# Antibody mutations against the UPF0146 protein HA275_00930

The site on UPF0146 protein HA275_00930, from a Halobacteriales archaeon, mixes leucine, valine and isoleucine side chains with acidic and basic residues. An antibody Fv must cover the nonpolar surface without burying those charges unpaired. Nothing here is measured: all structures and effects on binding are model predictions.

Target: MHSDSTTSLLSILRPFKRLVEVGIGSRFDVAHSLSENRIIVATDIHQCNPPDGVQFVLDDICDPLLDLYSKADIIYALNLPPELHQPTLNVALQVKSKFLFTTLGNDFPEIPVRIETTPGETIYWALE

Starting Fv: VH: EVQLVESGGVVVQPGGSLRLSCAASGFTFSFVYRSWVRQAPGKGLEWVSLIFTSRDYTYYADSVKGRFTISRDNSKNSLYLQMSSLRAEDTALYYCASGEFFIKPNDENNHDVWGKGTTVTVSS VL: DIQMTQSPSSLSASVGDRVTITCQASQVISLYLNWYQQKPGKAPKLLIYDLDDLFTGVPSRFSGSGSGTDFTFTISSLQPEDIATYYCQQNKNFPFTFGPGTKVDIK

Co-folded model of the target and the binder:
């Protein structure tokens, strides 16, 4: 069963076929659902074990493997720590990808964004 | 206009060493990984090794781990395969190839580029 | 490592025939499957990537399908220039392994 957060995120992300999730951590539900008919790559600085439909690559967005992000339709990040807002934007700009993210708790975007409010999430669009 | 040209293939004895080179030309602003793929006479394709463009992340087939080392020199736009402890089963035509992690439909900058290969023969 | 198998190892068919090649992975690879064509004496060429997307310039008679671990490559109407060996390749996990190939000839 999908939460309001998961439902909102899937509604926004489903139009894209080639996606990269930065900092997947232990939350696999969005990437797993997208992977049924999409190419989705997940990254984190720590080894993670998402379901088989998700390709995982160990990567530090502050010292990134840019090959990984080149030609992705969108980079997205869930609960992105404030210190990673600018580094992730820099990667998205360099590879000319769309970029959206969400934040944890009371964290505020550290980069210019357009805000999209949904029932389950506040979505920050950094690059459209 | 993108080209890959392999060189360095020769006849070597078992246990020997050899370095293959792959010179690239015509690449403009691209995040392509580069790889070695080999094909033994009359046999299928075998993926050997890969290195990424932006970082020295390297990957190897189990059959060559510990014996082969892939590297690159971005200033010479060149890819290398250092082979050691060569065995008869390493006899093959070695291709240098490029690829992309994602291919975007209708993008004129998608790359699927292979050289003509260089032949390594491991024979006593 | 993910092992890839293909069937058949070879086939002969007439011009205009529908040709089907199958490929199986030892693990779930979802959409991370490519198909390559190699003509005699030539380097391989990418035909299909991401399971079912045609690479630039590839004729529409070529197609890919499948799911999970079981995949199919189809030539809807075989042409004389399609004589080649066809390889599947997974690119989900390193090493990016190839199948053993299927040789296609004209009767």
């Amino acid at each position: 069963m999908h939460s309001d957060s998961t439902t909102s995120l899937l509604s926004i992300l489903r139009p894209f076929k080639r996606l990269v999730e930065v900092g997947i951590g232990s939350r696999f539900d969005v990437a797993h659902s997208l992977s049924e008919n999409r190419i989705i790559v997940a990254t984190d600085i720590h080894q993670c074990n998402p379901p088989d439909g998700v390709q995982f690559v160990l990567d530090d967005i502050c010292d990134p493997l840019l090959d990984l992000y080149s030609k992705a339709d969108i980079i997205y990040a869930l609960n992105l720590p404030p210190e990673l807002h600018q580094p992730t934007l820099n990667v998205a700009l360099q590879v000319k990808s769309k970029f959206l993210f969400t934040t944890l708790g009371n964290d505020f975007p550290e980069i210019p964004v357009r805000i999209e409010t949904t029932p389950g999430e506040t979505i920050y669009w950094a690059l459209e | 206009e993108v080209q890959l040209v392999e060189s360095g293939g020769v006849v070597v004895q078992p246990g020997g060493s050899l370095r293959l080179s792959c010179a690239a030309s015509g690449f403009t602003f691209s995040f392509v990984y580069r790889s070695w793929v080999r094909q033994a006479p009359g046999k299928g394709l075998e993926w050997v090794s890969l290195i990424f463009t932006s970082r020295d992340y390297t990957y190897y087939a189990d059959s060559v781990k510990g014996r082969f080392t892939i590297s690159r020199d971005n200033s010479k736009n060149s890819l290398y395969l250092q082979m050691s402890s060569l065995r008869a089963e390493d006899t093959a035509l070695y291709y240098c190839a490029s690829g992309e992690f994602f291919i975007k439909p209708n993008d004129e900058n998608n790359h699927d580029v292979w050289g003509k290969g260089t032949t390594v023969t491991v024979s006593s | 490592d993910i092992q890839m198998t293909q069937s058949p190892s070879s086939l002969s068919a007439s011009v205009g025939d529908r040709v089907t090649i199958t490929c199986q992975a030892s693990q779930v690879i979802s959409l991370y499957l490519n198909w390559y064509q190699q003509k005699p004496g030539k380097a391989p060429k990418l035909l299909i990537y991401d399971l079912d997307d045609l690479f630039t310039g590839v004729p529409s008679r070529f197609s890919g399908s499948g799911s999970g671990t079981d995949f199919t490559f189809t030539i809807s109407s075989l042409q004389p220039e399609d004589i080649a060996t066809y390889y599947c390749q997974q690119n989900k996990n390193f090493p990016f392994t190839f199948g053993p190939g299927t040789k296609v000839d004209i009767k």

Numbering is sequential along each chain, and antibody residues are marked heavy or light. Each mutant is compared with the parent sequence, the best design up to that point.

## Heavy Y57V and light Y32N

With heavy Y57V and light Y32N, the modelled complex seems more tightly bound. Heavy V57 covers target L65, as the tyrosine did. Light N32 only grazes target I39 and Q55 and loses the tyrosine's hydrogen bond to the I40 backbone, but nearby light S30 gains one to the target S35 backbone. The smaller side chains may let the loops settle differently. Both mutations enter the parent sequence.

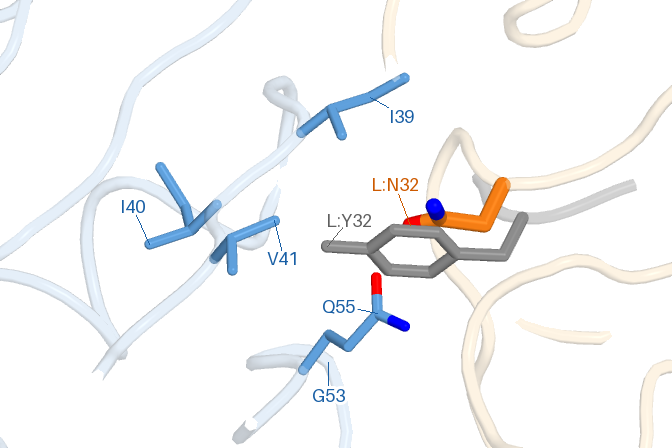
Light Y32N near target I39, I40 and Q55, with the old side chain gray, the new one orange and target residues blue. Each close-up shows one of several predicted models, with close polar atoms joined by dashes; the discussion ignores those that don't recur across predictions.

## Heavy F101W and light K92F

Versus the parent sequence, this mutant is predicted to be the stronger binder. In CDR-H3, heavy F101 reaches only target L68, whereas tryptophan also covers V41, Q55 and V57. Light F92 leaves target D52 to lie along G53, V54 and Q55, keeping its backbone hydrogen bond to Q55. Broad rings plausibly suit this strand surface, though their contributions are not separated. Both are carried forward.

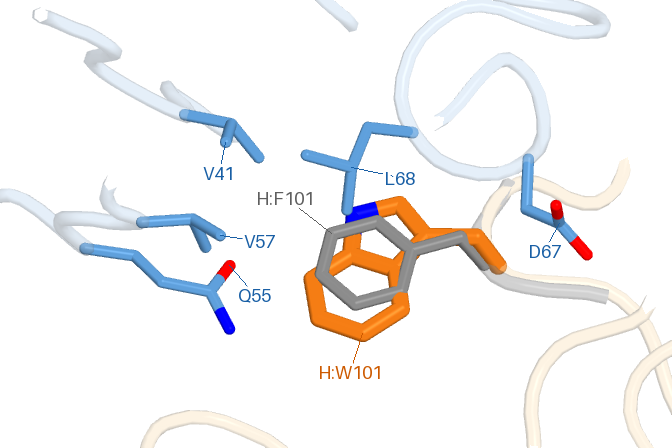
Heavy F101W among target V41, Q55, V57 and L68.

## Light D52T/D53Y

For light D52T/D53Y, the interface is expected to bind no differently. The CDR-L2 aspartates form salt bridges, both to target K17 and light D53 also to R18. The threonine makes no lasting contact and the tyrosine only brushes those residues, suggesting that these bridges add little net stability. The parent sequence stays.

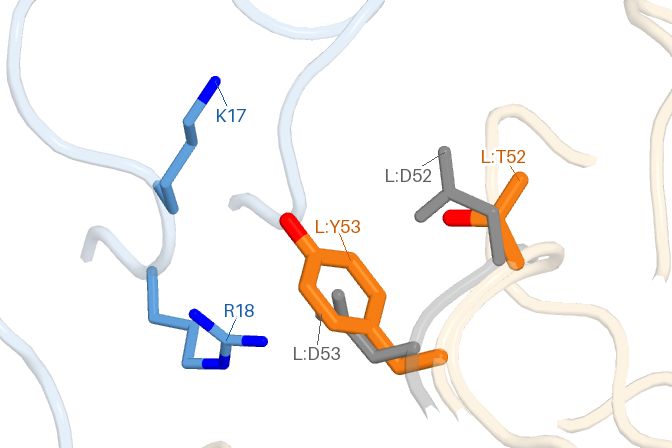
Light D52T/D53Y beside target K17 and R18.

## Heavy F52I/F102E

With the parent sequence as the baseline, heavy F52I/F102E sharply lowers predicted affinity. Heavy F102 nestles among target R18, V20, I39, V41, K71 and A72, while glutamate loses hold of them all, probably because a charge suits this largely nonpolar hollow poorly. Heavy I52 keeps target L65 but loses D67. Neither mutation is kept.

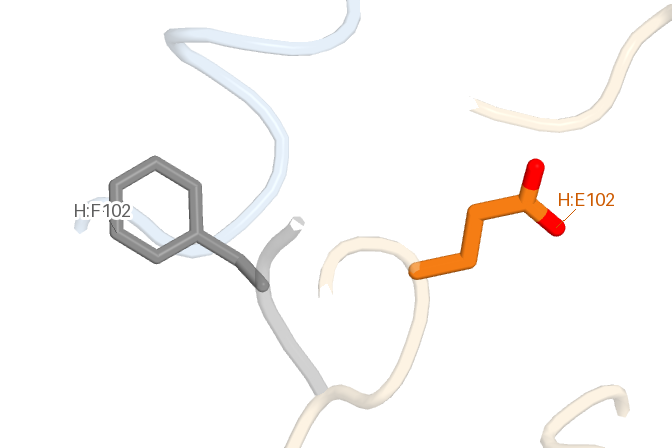
Heavy F102E, with the old binder laid onto the new pose and no target residue close enough to draw.

## Heavy F31L/R55E

With heavy F31L/R55E, the modelled complex seems far more loosely bound. Heavy R55 in CDR-H2 pairs with target D63 and rests against L65; glutamate does neither and may be repelled by D63. Heavy L31 loses the phenylalanine's contacts with target L66 and S70, and heavy S54 loses its hydrogen bonds to target D67. The mutant is discarded.

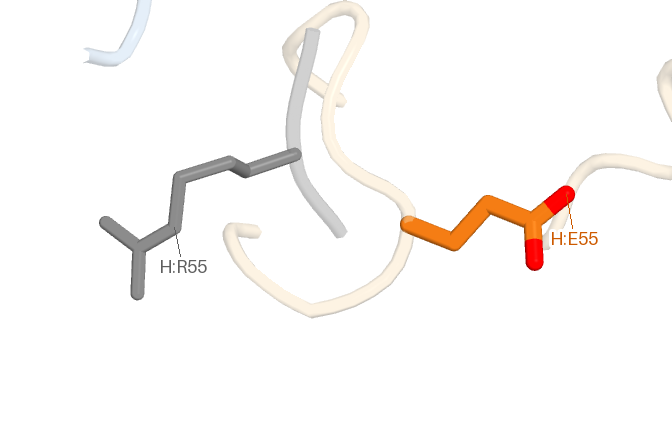
Heavy R55E, with the old binder overlaid on the new pose and no target residue within drawing range.

## Heavy E100D/I103V

Versus the parent sequence, heavy E100D/I103V is predicted to be the weaker binder. Heavy E100 forms a salt bridge with target K71 that aspartate, one methylene shorter, apparently cannot maintain. Position 103 loses its backbone hydrogen bond to target R18, and heavy W101 slips off target V41, Q55 and V57. The parent sequence stays.

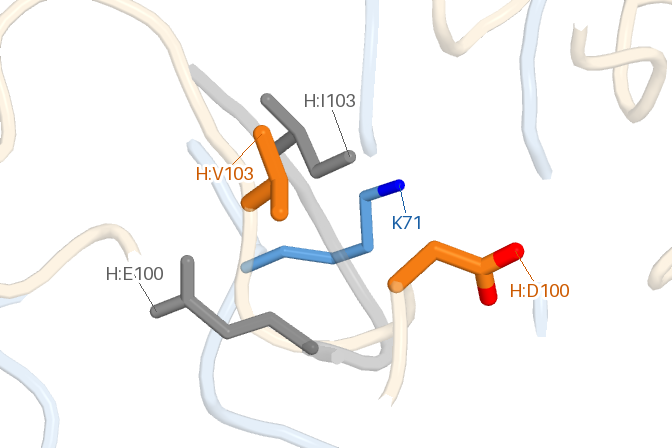
Heavy E100D/I103V near target K71.

## Heavy W101P/K104R

For heavy W101P/K104R, the interface is expected to bind worse. Proline gives up the tryptophan's broad coverage, leaving a backbone hydrogen bond to target K71. Heavy R104 still lies against K71 and adds hydrogen bonds to the target A72 and V95 backbones. These apparently cannot offset the missing ring and the lost salt bridge from heavy E100. Neither mutation is retained.

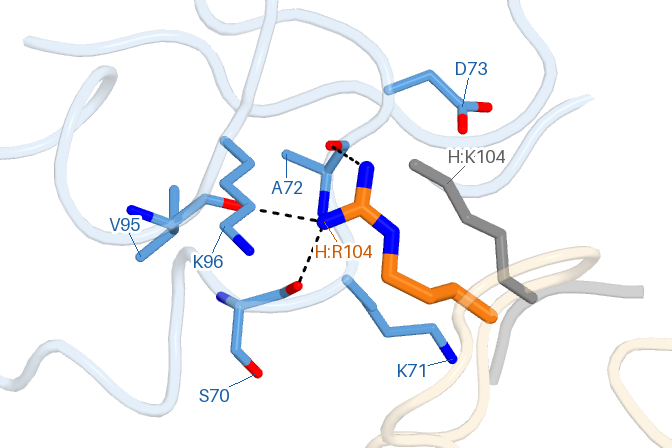
Heavy K104R beside target K71, A72 and V95.

## Heavy F31I/N109Y

Relative to the parent sequence, heavy F31I/N109Y keeps predicted affinity at about baseline. Isoleucine preserves the contacts with target L66 and S70 and adds D67, so an aromatic ring seems unnecessary there. Heavy 109 bonds to target K71 through its backbone, which may explain why tyrosine is tolerated. The parent sequence is unchanged.

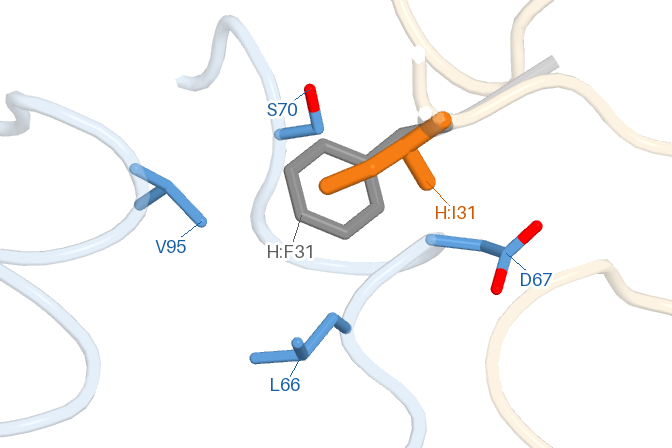
Heavy F31I against target L66, D67 and S70.

## Heavy R55I/F102V

With heavy R55I/F102V, the complex is predicted to be far more loosely bound. Its pose is too uncertain for new contacts to be assigned. Isoleucine cannot replace the salt bridge to target D63, and valine is probably too small for the hollow around target V20 and V41. Both are dropped.

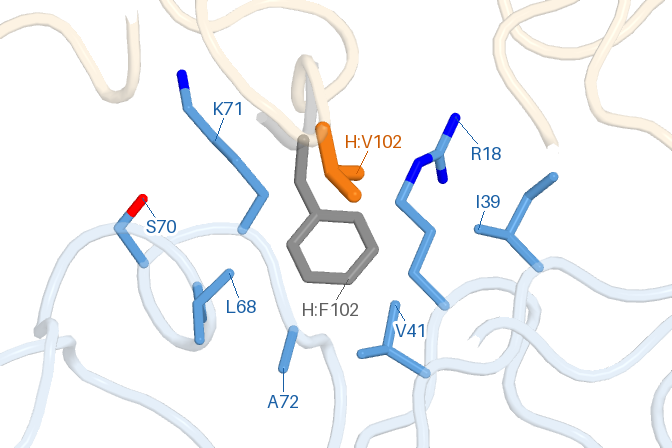
Heavy F102V with target R18, I39, V41, K71 and A72.

## Heavy F31D/R55G

Versus the parent sequence, heavy F31D/R55G is predicted to be a much weaker binder. Glycine forfeits the contacts with target D63 and L65, and aspartate leaves target L66 and S70. Heavy S54 again loses hydrogen bonds, suggesting that the arginine helps position CDR-H2. The mutant is set aside.

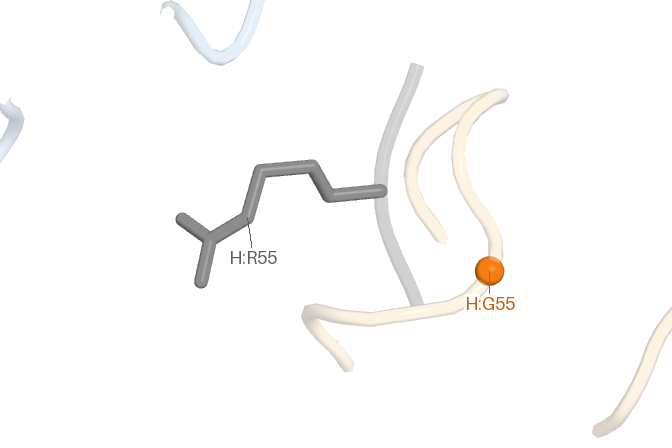
Heavy R55G, with the old binder superimposed on the new pose and no target residue near enough to show.

## Heavy W101T and light Y49Q

For this mutant, the interface is expected to bind worse. Threonine, like proline, trades the tryptophan's contacts for a backbone hydrogen bond to target K71, and the heavy E100 salt bridge again disappears. Light 49, in the framework, merely shifts from grazing target R18 to grazing K17, so the lost ring at heavy 101 is the likelier cause. Neither is kept.

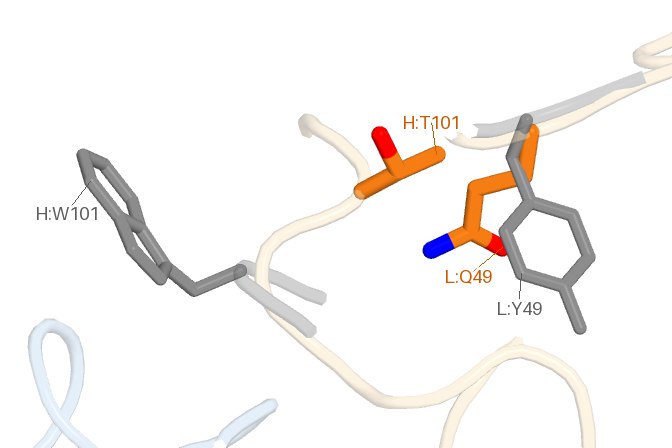
Heavy W101T and light Y49Q, with the old binder laid onto the new pose and no target residue close enough to draw.

## Heavy R55G/E100L

Against the parent baseline, heavy R55G/E100L greatly lowers predicted affinity. The salt bridges to target D63 and K71 both vanish, and neither new residue holds the target. Heavy F31 also leaves target L66 and S70, which suggests a wider displacement. The parent sequence stays.

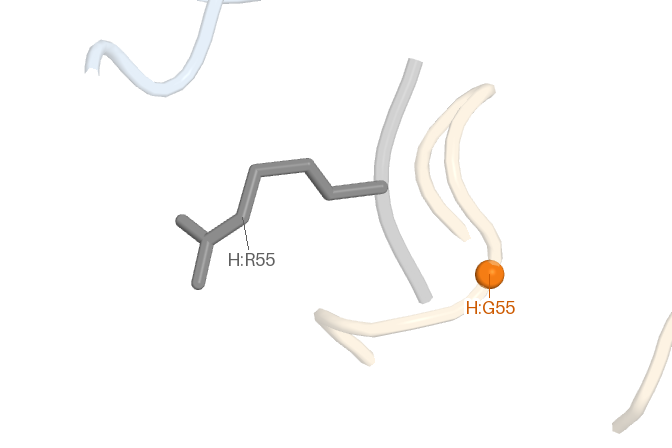
Heavy R55G, with the old binder overlaid on the new pose and no target residue within drawing range.

## Heavy I103L and light N93S

With heavy I103L and light N93S, the modelled complex seems more tightly bound. Leucine keeps the backbone hydrogen bond to target R18, and light 93 has no lasting contact before or after. Heavy F102 exchanges target I39 for L68, and light D50 gains a backbone hydrogen bond to target K17. These small shifts do not clearly explain the gain. Both mutations enter the parent sequence.

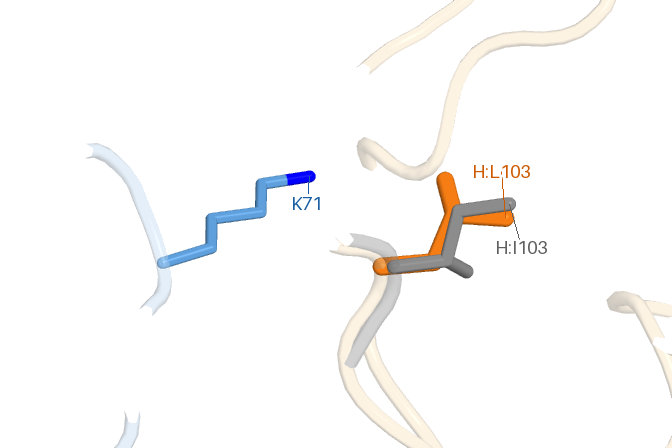
Heavy I103L near target K71.

## Heavy F31S and light S30G

Versus the parent sequence, this mutant is predicted to be the weaker binder. Heavy S31 loses target L66 and S70, perhaps being too small and polar. Light S30 hydrogen-bonds to the target S35 and R38 backbones, whereas glycine has no hydroxyl and only skims S35. Either change could be responsible, and both are dropped.

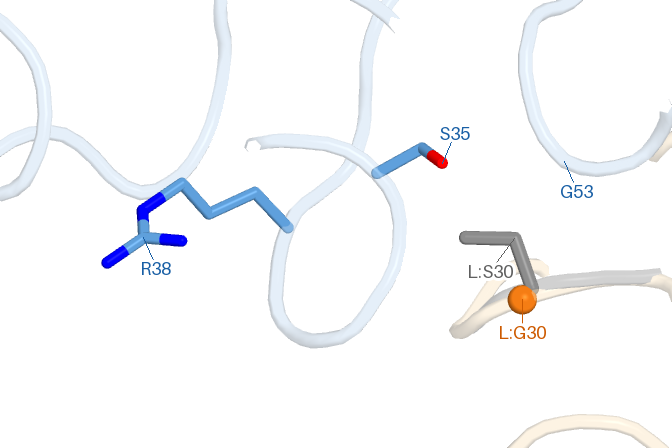
Light S30G beside target S35, R38 and G53.

## Heavy R34M/E100P

For heavy R34M/E100P, the interface is expected to bind far worse. Heavy 34 makes no sustained target contact as either residue, so any effect is probably indirect. Proline removes the salt bridge to target K71 and may distort CDR-H3, while heavy F31 and W101 lose contacts too. The mutant is discarded.

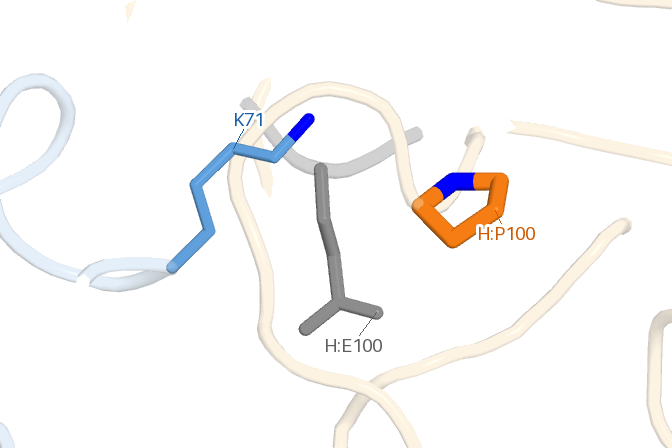
Heavy E100P near target K71.

## What the predictions favor

The best design carries heavy Y57V/F101W/I103L and light Y32N/K92F/N93S. It has a confidently modelled interface and is predicted to bind far better than the start.

Final Fv: VH: EVQLVESGGVVVQPGGSLRLSCAASGFTFSFVYRSWVRQAPGKGLEWVSLIFTSRDVTYYADSVKGRFTISRDNSKNSLYLQMSSLRAEDTALYYCASGEWFLKPNDENNHDVWGKGTTVTVSS VL: DIQMTQSPSSLSASVGDRVTITCQASQVISLNLNWYQQKPGKAPKLLIYDLDDLFTGVPSRFSGSGSGTDFTFTISSLQPEDIATYYCQQNFSFPFTFGPGTKVDIK

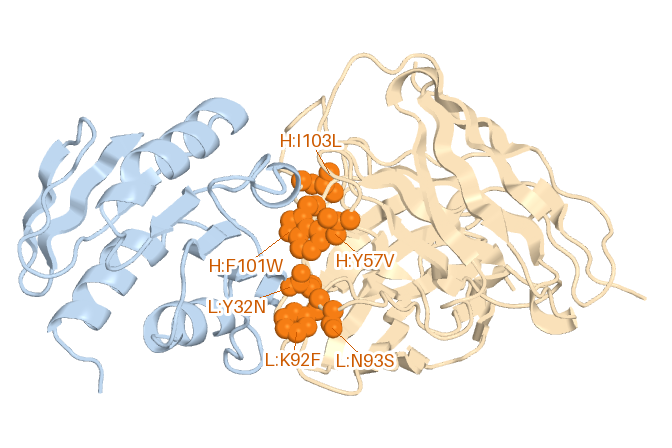
The final complex, with the target pale blue, the binder pale orange and side chains that differ from the start as orange spheres.

Because mutations come in pairs, preferences at single positions are inferences. The predictions favor large aromatics in CDR-H3: heavy W101 over target V41 and L68, and heavy F102 in the adjoining hollow. They also favor heavy R55 opposite target D63 and a full-length glutamate at heavy 100 opposite K71. Every mutant that replaces any of these four residues fares worse.

Around this core, the models favor phenylalanine or isoleucine at heavy 31, a ring at light 92 along target G53 to Q55, and a hydroxyl at light 30. Smaller residues suit heavy 57 and light 32, while heavy 109 and the light 52 and 53 aspartates appear replaceable. The changes to avoid are small or charged side chains in place of the CDR-H3 rings, and loss of the charge pairs with target D63 and K71.